# Side-chain choices in an antibody against a YgiT-type zinc finger protein

The target was a YgiT-type zinc finger protein from Pseudomonadota, or possibly one domain of it.

Target sequence: MKCPVCGSADLVREKRDMPFTYREQTTVITEVGADWCNACGEALTDPEQSERVMAAIKRFRLQVDAG

The binder was an antibody Fv, with this starting sequence: VH: QVQLVQSGAEVKKPGASVKVSCKGSGYTFRQYFIHWVRQAPGQRLEWIGEILVGLRDAKYNQKFKGRVTLTVDISASTAYMELSSLRSEDTAVYYCARSQIFGNGALLIWGQGTLVTVSS VL: DVVMTQSPLSLPVTPGEPASISCRSSQSVVDNVGMNFLNWYLQKPGQSPQLLIYGASNRASGVPDRFSGSGSGTDFTLKISRVEAEDVGVYYCMQALYDPHTFGQGTKVEIK

Modelled complex:
């Protein structure tokens, strides 16, 4: 399947560790399962992975705001 | 193809409000930041704020705090920027743009822009 | 606010010649894991901005090889090895690490 964002590459299904940045600090969200585009970096996550990623982001932001 | 399509041009009087829409297509809307950036005539680009769609969590350039509200309607795949208490200085083209939740904040996909003219 | 300062602000070029644009931030735009939050955009006449370079040095998809970015921390450079007529427009650097995200003044590249 071609990337719906850039159209330049086929998507690759795999798990990757991905950085997320909030207020000058970056955490790494591990083992994000998605269909990835190696040309533009787009990630298409299923609902389970999307919920896990959003929960991790929420937790990290609370942690940063507390410090 | 992934696109952001914005509502049409607006003419407003000082003191009024404007609400610009930004409809996304070709992708799952909730897993991204939607940013708003404006450009007054002859001026540099200016960041207004962003909203993390899936959490409906917005943050704003302090310059606009109190006058700007960013919202989303996920079922309609549409983000909105509302700017209140308009002044002539708010005359600008308003862009929405999308960044991934991962990475360095790059704005790969931009809307076509919405001209907002504030005049008496 | 992090101030982004571009140089030059106006850059007339002859087609086929190189161009170089400097961007300096008032504080480091590198995060705690070494990522550069410096991105470059081109706004062609009458168009929305388009991403050229992300993370200081990575070309966005579809951007020609004649564009390259370099630098880290506070000092960044965009180079065009051989300017073409389609490259005219205003080039902006932008930092996305600190709130508010901020742009440089822009560098207007035009054919002389």

The site combined a strand region from Met18 to Thr26, a strand around Glu42, a helix face from Ser50 to Arg61, and a loop near Val5. Binder residues carry H: (heavy chain) or L: (light chain), target residues have no prefix, and numbering is sequential along each chain.

All structures and effects on binding were computed, not measured, and reflect how a structure prediction model judged the interface.

## 1. H:Phe102Trp

H:Phe102, in CDR-H3, lay against hydrophobic Met18, Ile29, Val32 and Val53. If tested, the tryptophan candidate was expected to come out level with the starting design, which remained the working design.

The larger ring kept Met18, exchanged its other partners for Pro19, Trp36, Glu42 and Ala43, and hydrogen-bonded to the Gly41 backbone. Gains probably balanced losses.

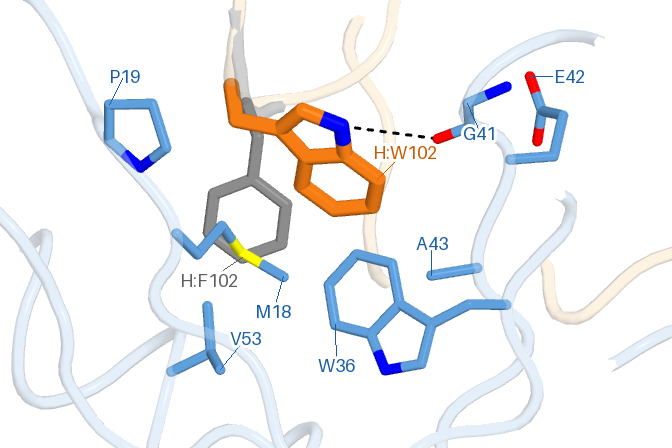
H:Phe102Trp, with the old side chain gray, the new one orange, and target residues including Met18, Trp36 and Val53 blue. Throughout, dashed lines are the polar contacts of just the one model drawn; the text counts only contacts that most of the models share.

## 2. H:Ile109Met

H:Ile109, in CDR-H3, rested on Val5. The sequence containing methionine was predicted to bind about as tightly as the working design, and isoleucine stayed.

Methionine only grazed Val5, suggesting that this contact contributed little.

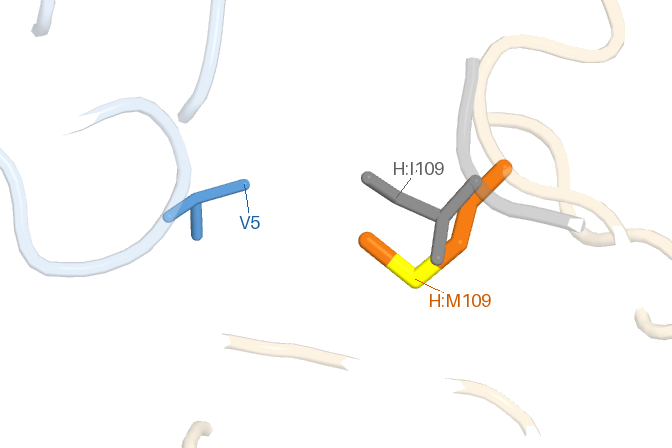
H:Ile109Met beside Val5.

## 3. H:Leu52Gln

H:Leu52, in CDR-H2, lightly brushed Ile57 and Arg61 on the helix. With glutamine, predicted binding weakened, and the mutation was dropped.

The complex could not be modelled reliably, so no contacts explained the loss. A polar amide may have suited this partly hydrophobic surface poorly.

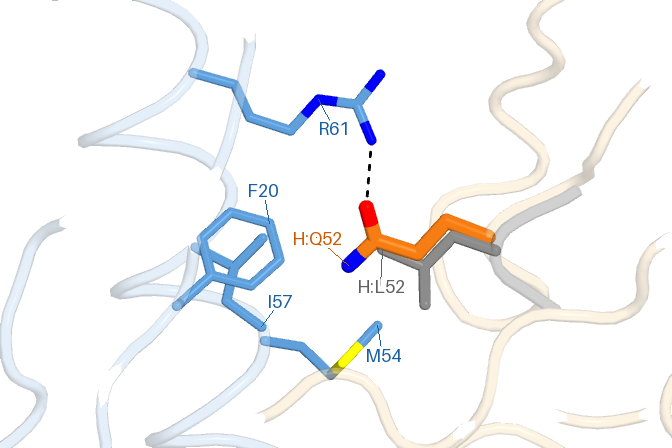
H:Leu52Gln with Phe20, Met54, Ile57 and Arg61.

## 4. H:Asp57Gln + H:Phe102Val

H:Asp57, in CDR-H2, formed a salt bridge with Arg61, while H:Phe102 covered the hydrophobic patch around Met18. Under these mutations, computed binding was worse, and neither was kept.

The binder's placement was uncertain. Losing the charge, shrinking the hydrophobic side chain, or both could have been responsible.

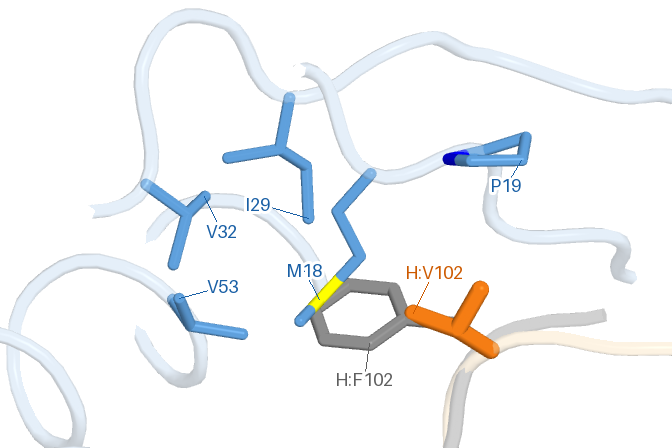
H:Phe102Val with Met18, Ile29, Val32 and Val53.

## 5. L:Asp99Tyr

L:Asp99, in CDR-L3, had no consistent contact with the target. The tyrosine candidate's predicted affinity was far higher, and it became the working design.

The new ring packed against Tyr22. Elsewhere, H:Leu52 settled onto Met54, and H:Lys59 hydrogen-bonded to Tyr22, although it also approached the like charge of Arg61. Replacing an unengaged carboxylate with an aromatic ring probably buried more surface and helped seat CDR-H2.

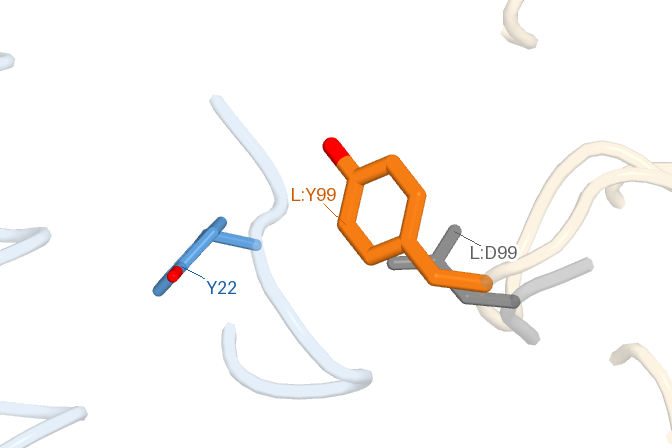
L:Asp99Tyr beside Tyr22.

## 6. H:Tyr27Leu

H:Tyr27, in CDR-H1, leaned on Pro4 and Leu44. As a variant of the working design, the leucine candidate was predicted to be about equally effective, and it was not adopted.

Leucine kept both partners, and H:Gln31 gained a hydrogen bond to Ser50. Hydrophobic bulk apparently sufficed here without a ring.

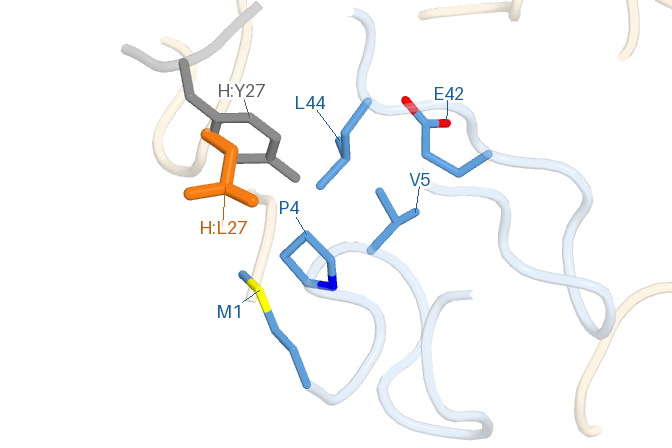
H:Tyr27Leu with Pro4, Val5 and Leu44.

## 7. H:Leu52Ala

In the working design, H:Leu52 now lay against Met54. The alanine candidate was expected to fall behind if tested, so leucine stayed.

Alanine scarcely reached Met54 or Arg61, and gains elsewhere, including a salt bridge from H:Lys59 to Asp65, did not compensate. Together with the glutamine result, this suggested a need for both size and hydrophobicity.

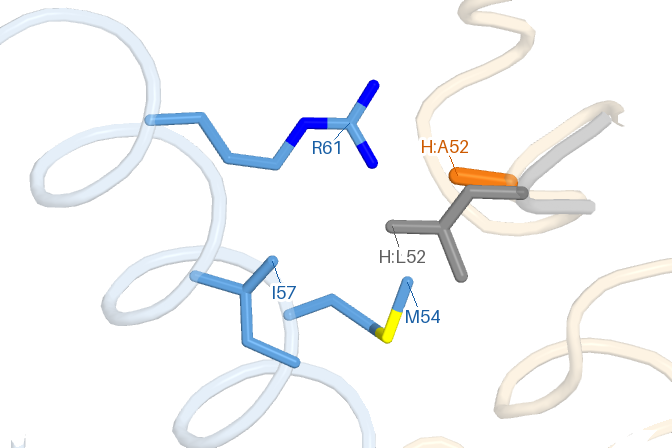
H:Leu52Ala with Met54, Ile57 and Arg61.

## 8. H:Phe102Met + L:Asn32Tyr

H:Phe102 touched Met18, Ile29 and Val32, while L:Asn32, in CDR-L1, hydrogen-bonded to Gln25, Thr26 and the Glu24 backbone. The sequence containing both mutations was predicted to bind more loosely and was set aside.

Methionine contacted Met18, Trp36 and Ala43, and tyrosine rested on Thr26 without the old hydrogen bonds. The binder shifted, and H:Val2 lost its hold on Pro4 and Val5. Either mutation could have caused the disruption.

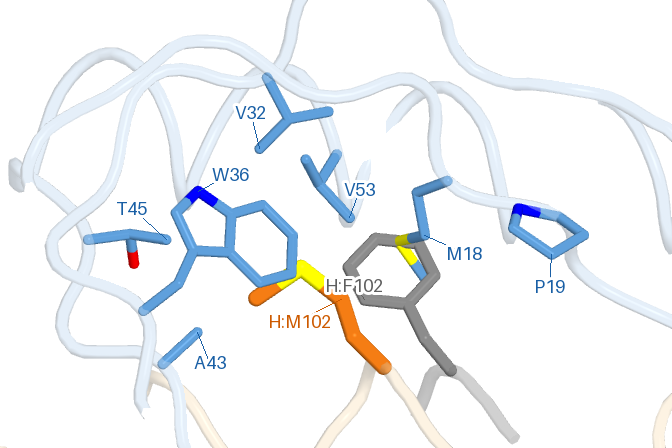
H:Phe102Met with Met18, Val32, Trp36 and Ala43.

## 9. L:Asn32Ser

Here L:Asn32, with its hydrogen bonds from Glu24 to Thr26, was changed alone. With serine, predicted binding held roughly steady, and the working design was unchanged.

Serine lost Gln25 but still bonded to the Glu24 backbone and to both the backbone and side chain of Thr26. A small polar residue seemed sufficient.

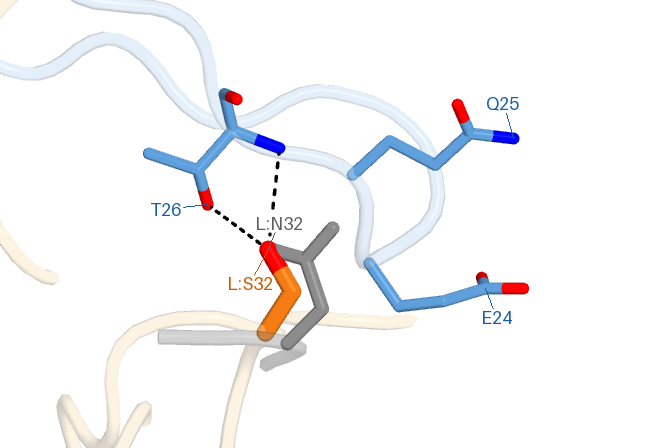
L:Asn32Ser with Glu24, Gln25 and Thr26.

## 10. L:Phe37Gln

L:Phe37, in CDR-L1, pressed against Thr21. Under the glutamine mutation, modelled binding was worse, so phenylalanine remained.

Glutamine hardly met Thr21, L:Asp31 lost its packing against Thr21 and Glu24, and L:Asn32 lost its backbone bond to Glu24. The ring probably both covered Thr21 and positioned its own loop.

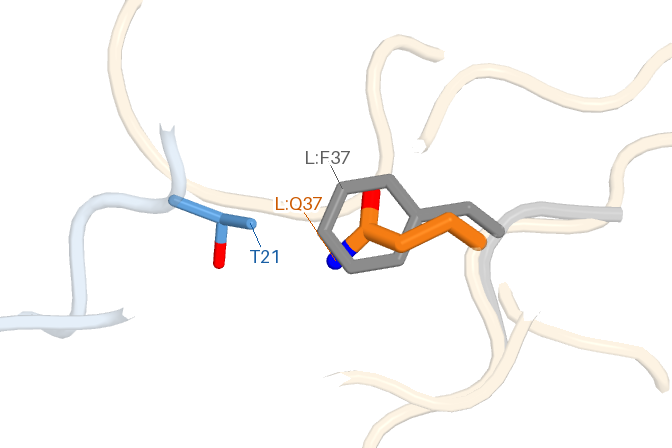
L:Phe37Gln beside Thr21.

## 11. H:Leu108His + L:Asn32Asp

H:Leu108, in CDR-H3, skimmed Val5, and L:Asn32 bonded along Glu24 to Thr26. This candidate's predicted affinity was higher, and both mutations entered the working design.

Histidine made only glancing contact with Cys40. Aspartate kept the bonds to Glu24 and Thr26 and the packing against Gln25. H:Lys59 gained a salt bridge to Asp65 while nearing the positive Arg23. That bridge also appeared in the weaker H:Leu52Ala candidate, so the contacts gave no clear explanation, and neither mutation could be credited alone.

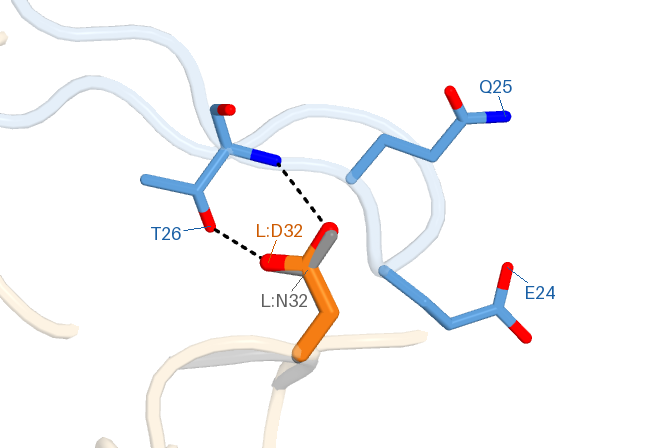
L:Asn32Asp with Glu24, Gln25 and Thr26.

## 12. H:Gln31Asp

H:Gln31, in CDR-H1, hydrogen-bonded to Thr45 and to the backbones of Ala43 and Thr45. As a variant of the working design, the aspartate candidate was a stronger predicted binder, and it was carried forward.

Aspartate bonded to Ser50 instead, and L:Asp32 gained packing against Thr26. A short, charged acceptor may have suited the serine hydroxyl, with less flexibility to lose on binding than glutamine.

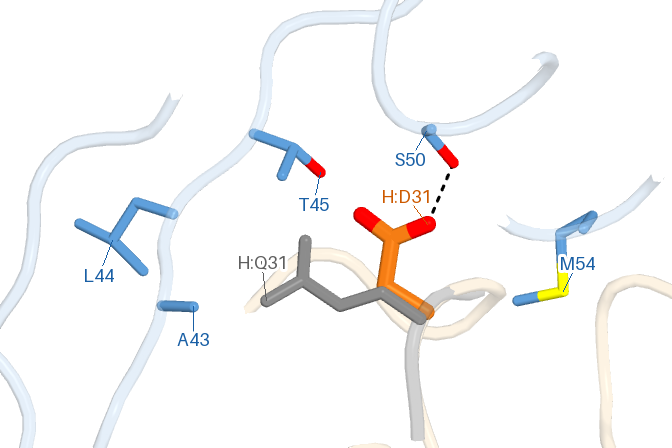
H:Gln31Asp with Ala43, Thr45 and Ser50.

## 13. H:Asp31Ala

H:Asp31 now hydrogen-bonded to Ser50. If tested, the alanine candidate was expected to trail the working design, so aspartate stayed.

Alanine only brushed Ser50 and Met54, and H:Ile101 lost contact with Phe20. Since a methyl group cannot accept a hydrogen bond, the result supported a role for the link to Ser50.

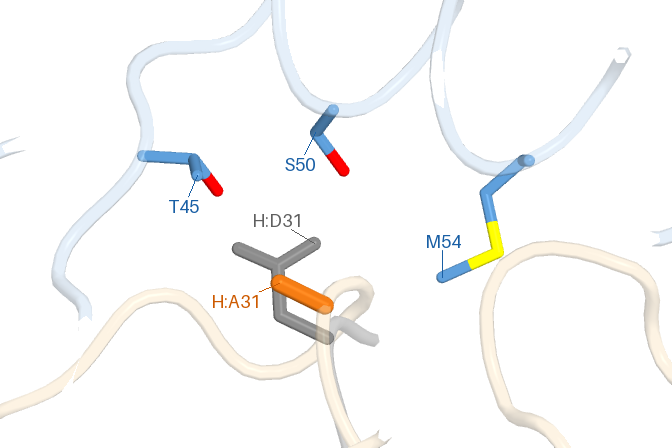
H:Asp31Ala with Thr45, Ser50 and Met54.

## 14. H:Gln100Asp

H:Gln100, in CDR-H3, hydrogen-bonded to Glu42 and the Cys40 backbone. The sequence containing aspartate was predicted to bind far more loosely and was discarded.

Aspartate lost those bonds and put a negative charge beside Glu42, while H:Ile101 came away from Phe20 and Met54. Trading a hydrogen-bond donor for charge repulsion probably explained the large loss.

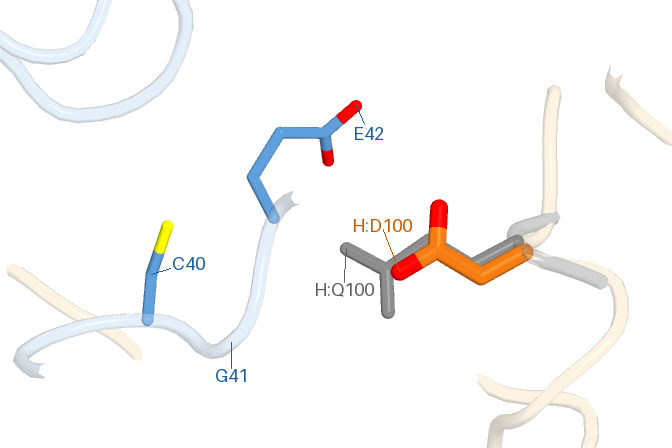
H:Gln100Asp with Cys40, Gly41 and Glu42.

## 15. H:Tyr32Trp + L:Asp32Tyr

H:Tyr32, in CDR-H1, lay against Glu42 and hydrogen-bonded to it, while L:Asp32 touched Gln25 and bonded to Thr26. With both mutations, computed binding weakened, and neither was retained.

Tryptophan found no stable contact. The new tyrosine packed against Glu24 and Gln25 and made a backbone bond to Glu24, but lost Thr26. Lost hydrogen bonds at either position could have accounted for the result.

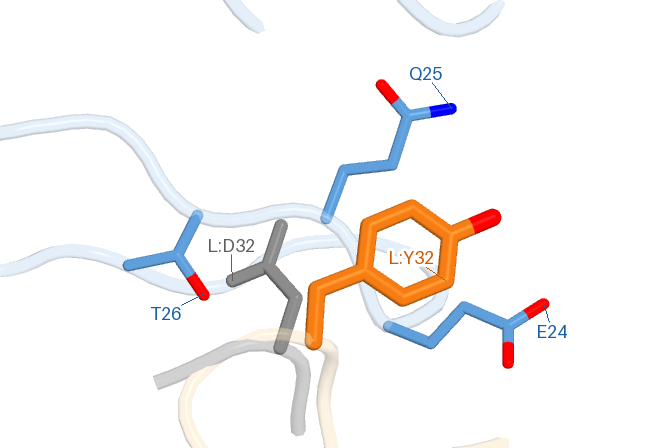
L:Asp32Tyr with Glu24, Gln25 and Thr26.

## 16. L:Tyr99Asp

L:Tyr99 lay against Tyr22 and Arg23, and this mutation restored the starting residue. Under the reversion, predicted binding was worse, so tyrosine stayed.

Aspartate left Tyr22 and scarcely reached Arg23, despite their opposite charges. As in candidate 5, aromatic packing appeared to be what mattered.

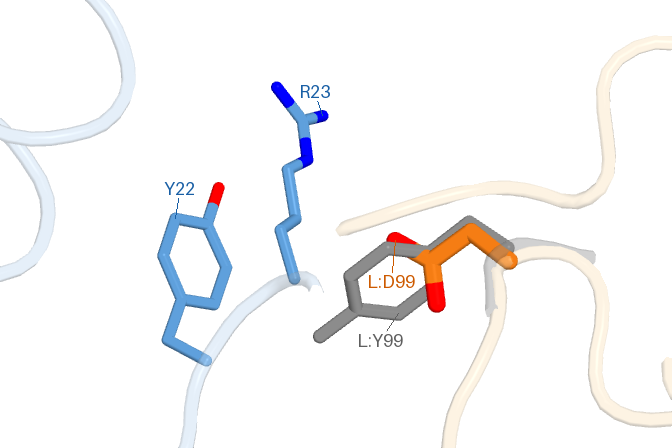
L:Tyr99Asp with Tyr22 and Arg23.

## 17. H:Gly54Gln

H:Gly54, in CDR-H2, made marginal contact with Met54. The glutamine candidate's predicted affinity was lower, and glycine was kept.

Glutamine bonded to Ser50 and packed against Met54, but H:Gln100 lost its bond to Cys40 and L:Asp32 its packing against Thr26. The added side chain may have strained the loop or displaced more useful contacts.

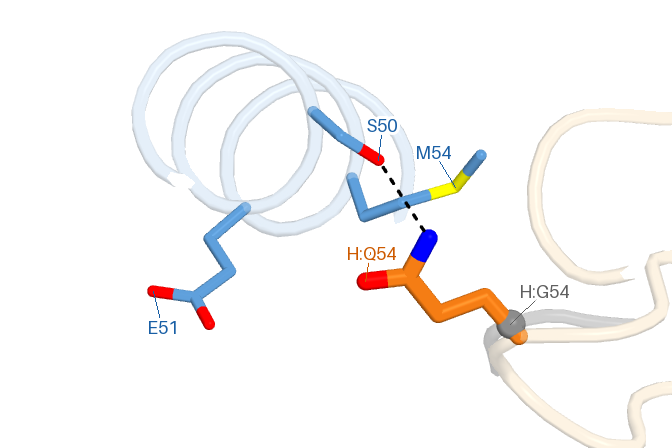
H:Gly54Gln with Ser50, Glu51 and Met54.

## The final design

The best design overall was candidate 12, which carried H:Gln31Asp + H:Leu108His + L:Asn32Asp + L:Asp99Tyr. It was predicted to bind far better than the start, and its interface was modelled with confidence.

Final sequence: VH: QVQLVQSGAEVKKPGASVKVSCKGSGYTFRDYFIHWVRQAPGQRLEWIGEILVGLRDAKYNQKFKGRVTLTVDISASTAYMELSSLRSEDTAVYYCARSQIFGNGALHIWGQGTLVTVSS VL: DVVMTQSPLSLPVTPGEPASISCRSSQSVVDDVGMNFLNWYLQKPGQSPQLLIYGASNRASGVPDRFSGSGSGTDFTLKISRVEAEDVGVYYCMQALYYPHTFGQGTKVEIK

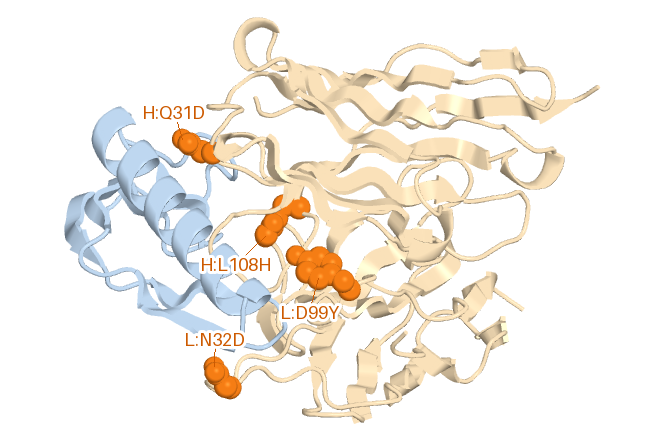
The whole final complex, with the target pale blue, the binder pale orange, and side chains that differ from the start as orange spheres.

## What this target wants from a binder

Along the Thr21 to Thr26 stretch, the predictions favored aromatic rings at L:99, against Tyr22, and at L:37, against Thr21. L:32 accepted small polar residues that hydrogen-bonded to Thr26. Tyrosine there appeared only in weaker candidates, though always alongside another mutation.

Around Glu42, they favored the neutral hydrogen-bond donor H:Gln100, accompanied by H:Tyr32 and the salt bridge from H:Arg98, which was never varied. The Met18 patch accepted either phenylalanine or tryptophan at H:102.

On the helix, they favored aspartate at H:31 for Ser50, leucine at H:52 for Met54, and glycine at H:54. H:Asp57 paired with Arg61, though its contribution was never isolated. Elsewhere, H:27 and H:109 each tolerated a hydrophobic replacement.

Above all, the predictions argued against a negative charge at H:100, beside Glu42. They also disfavored replacing the packing residues at H:52, L:37 and L:99 with small or polar aliphatic ones, removing the acceptor at H:31, and adding bulk at H:54.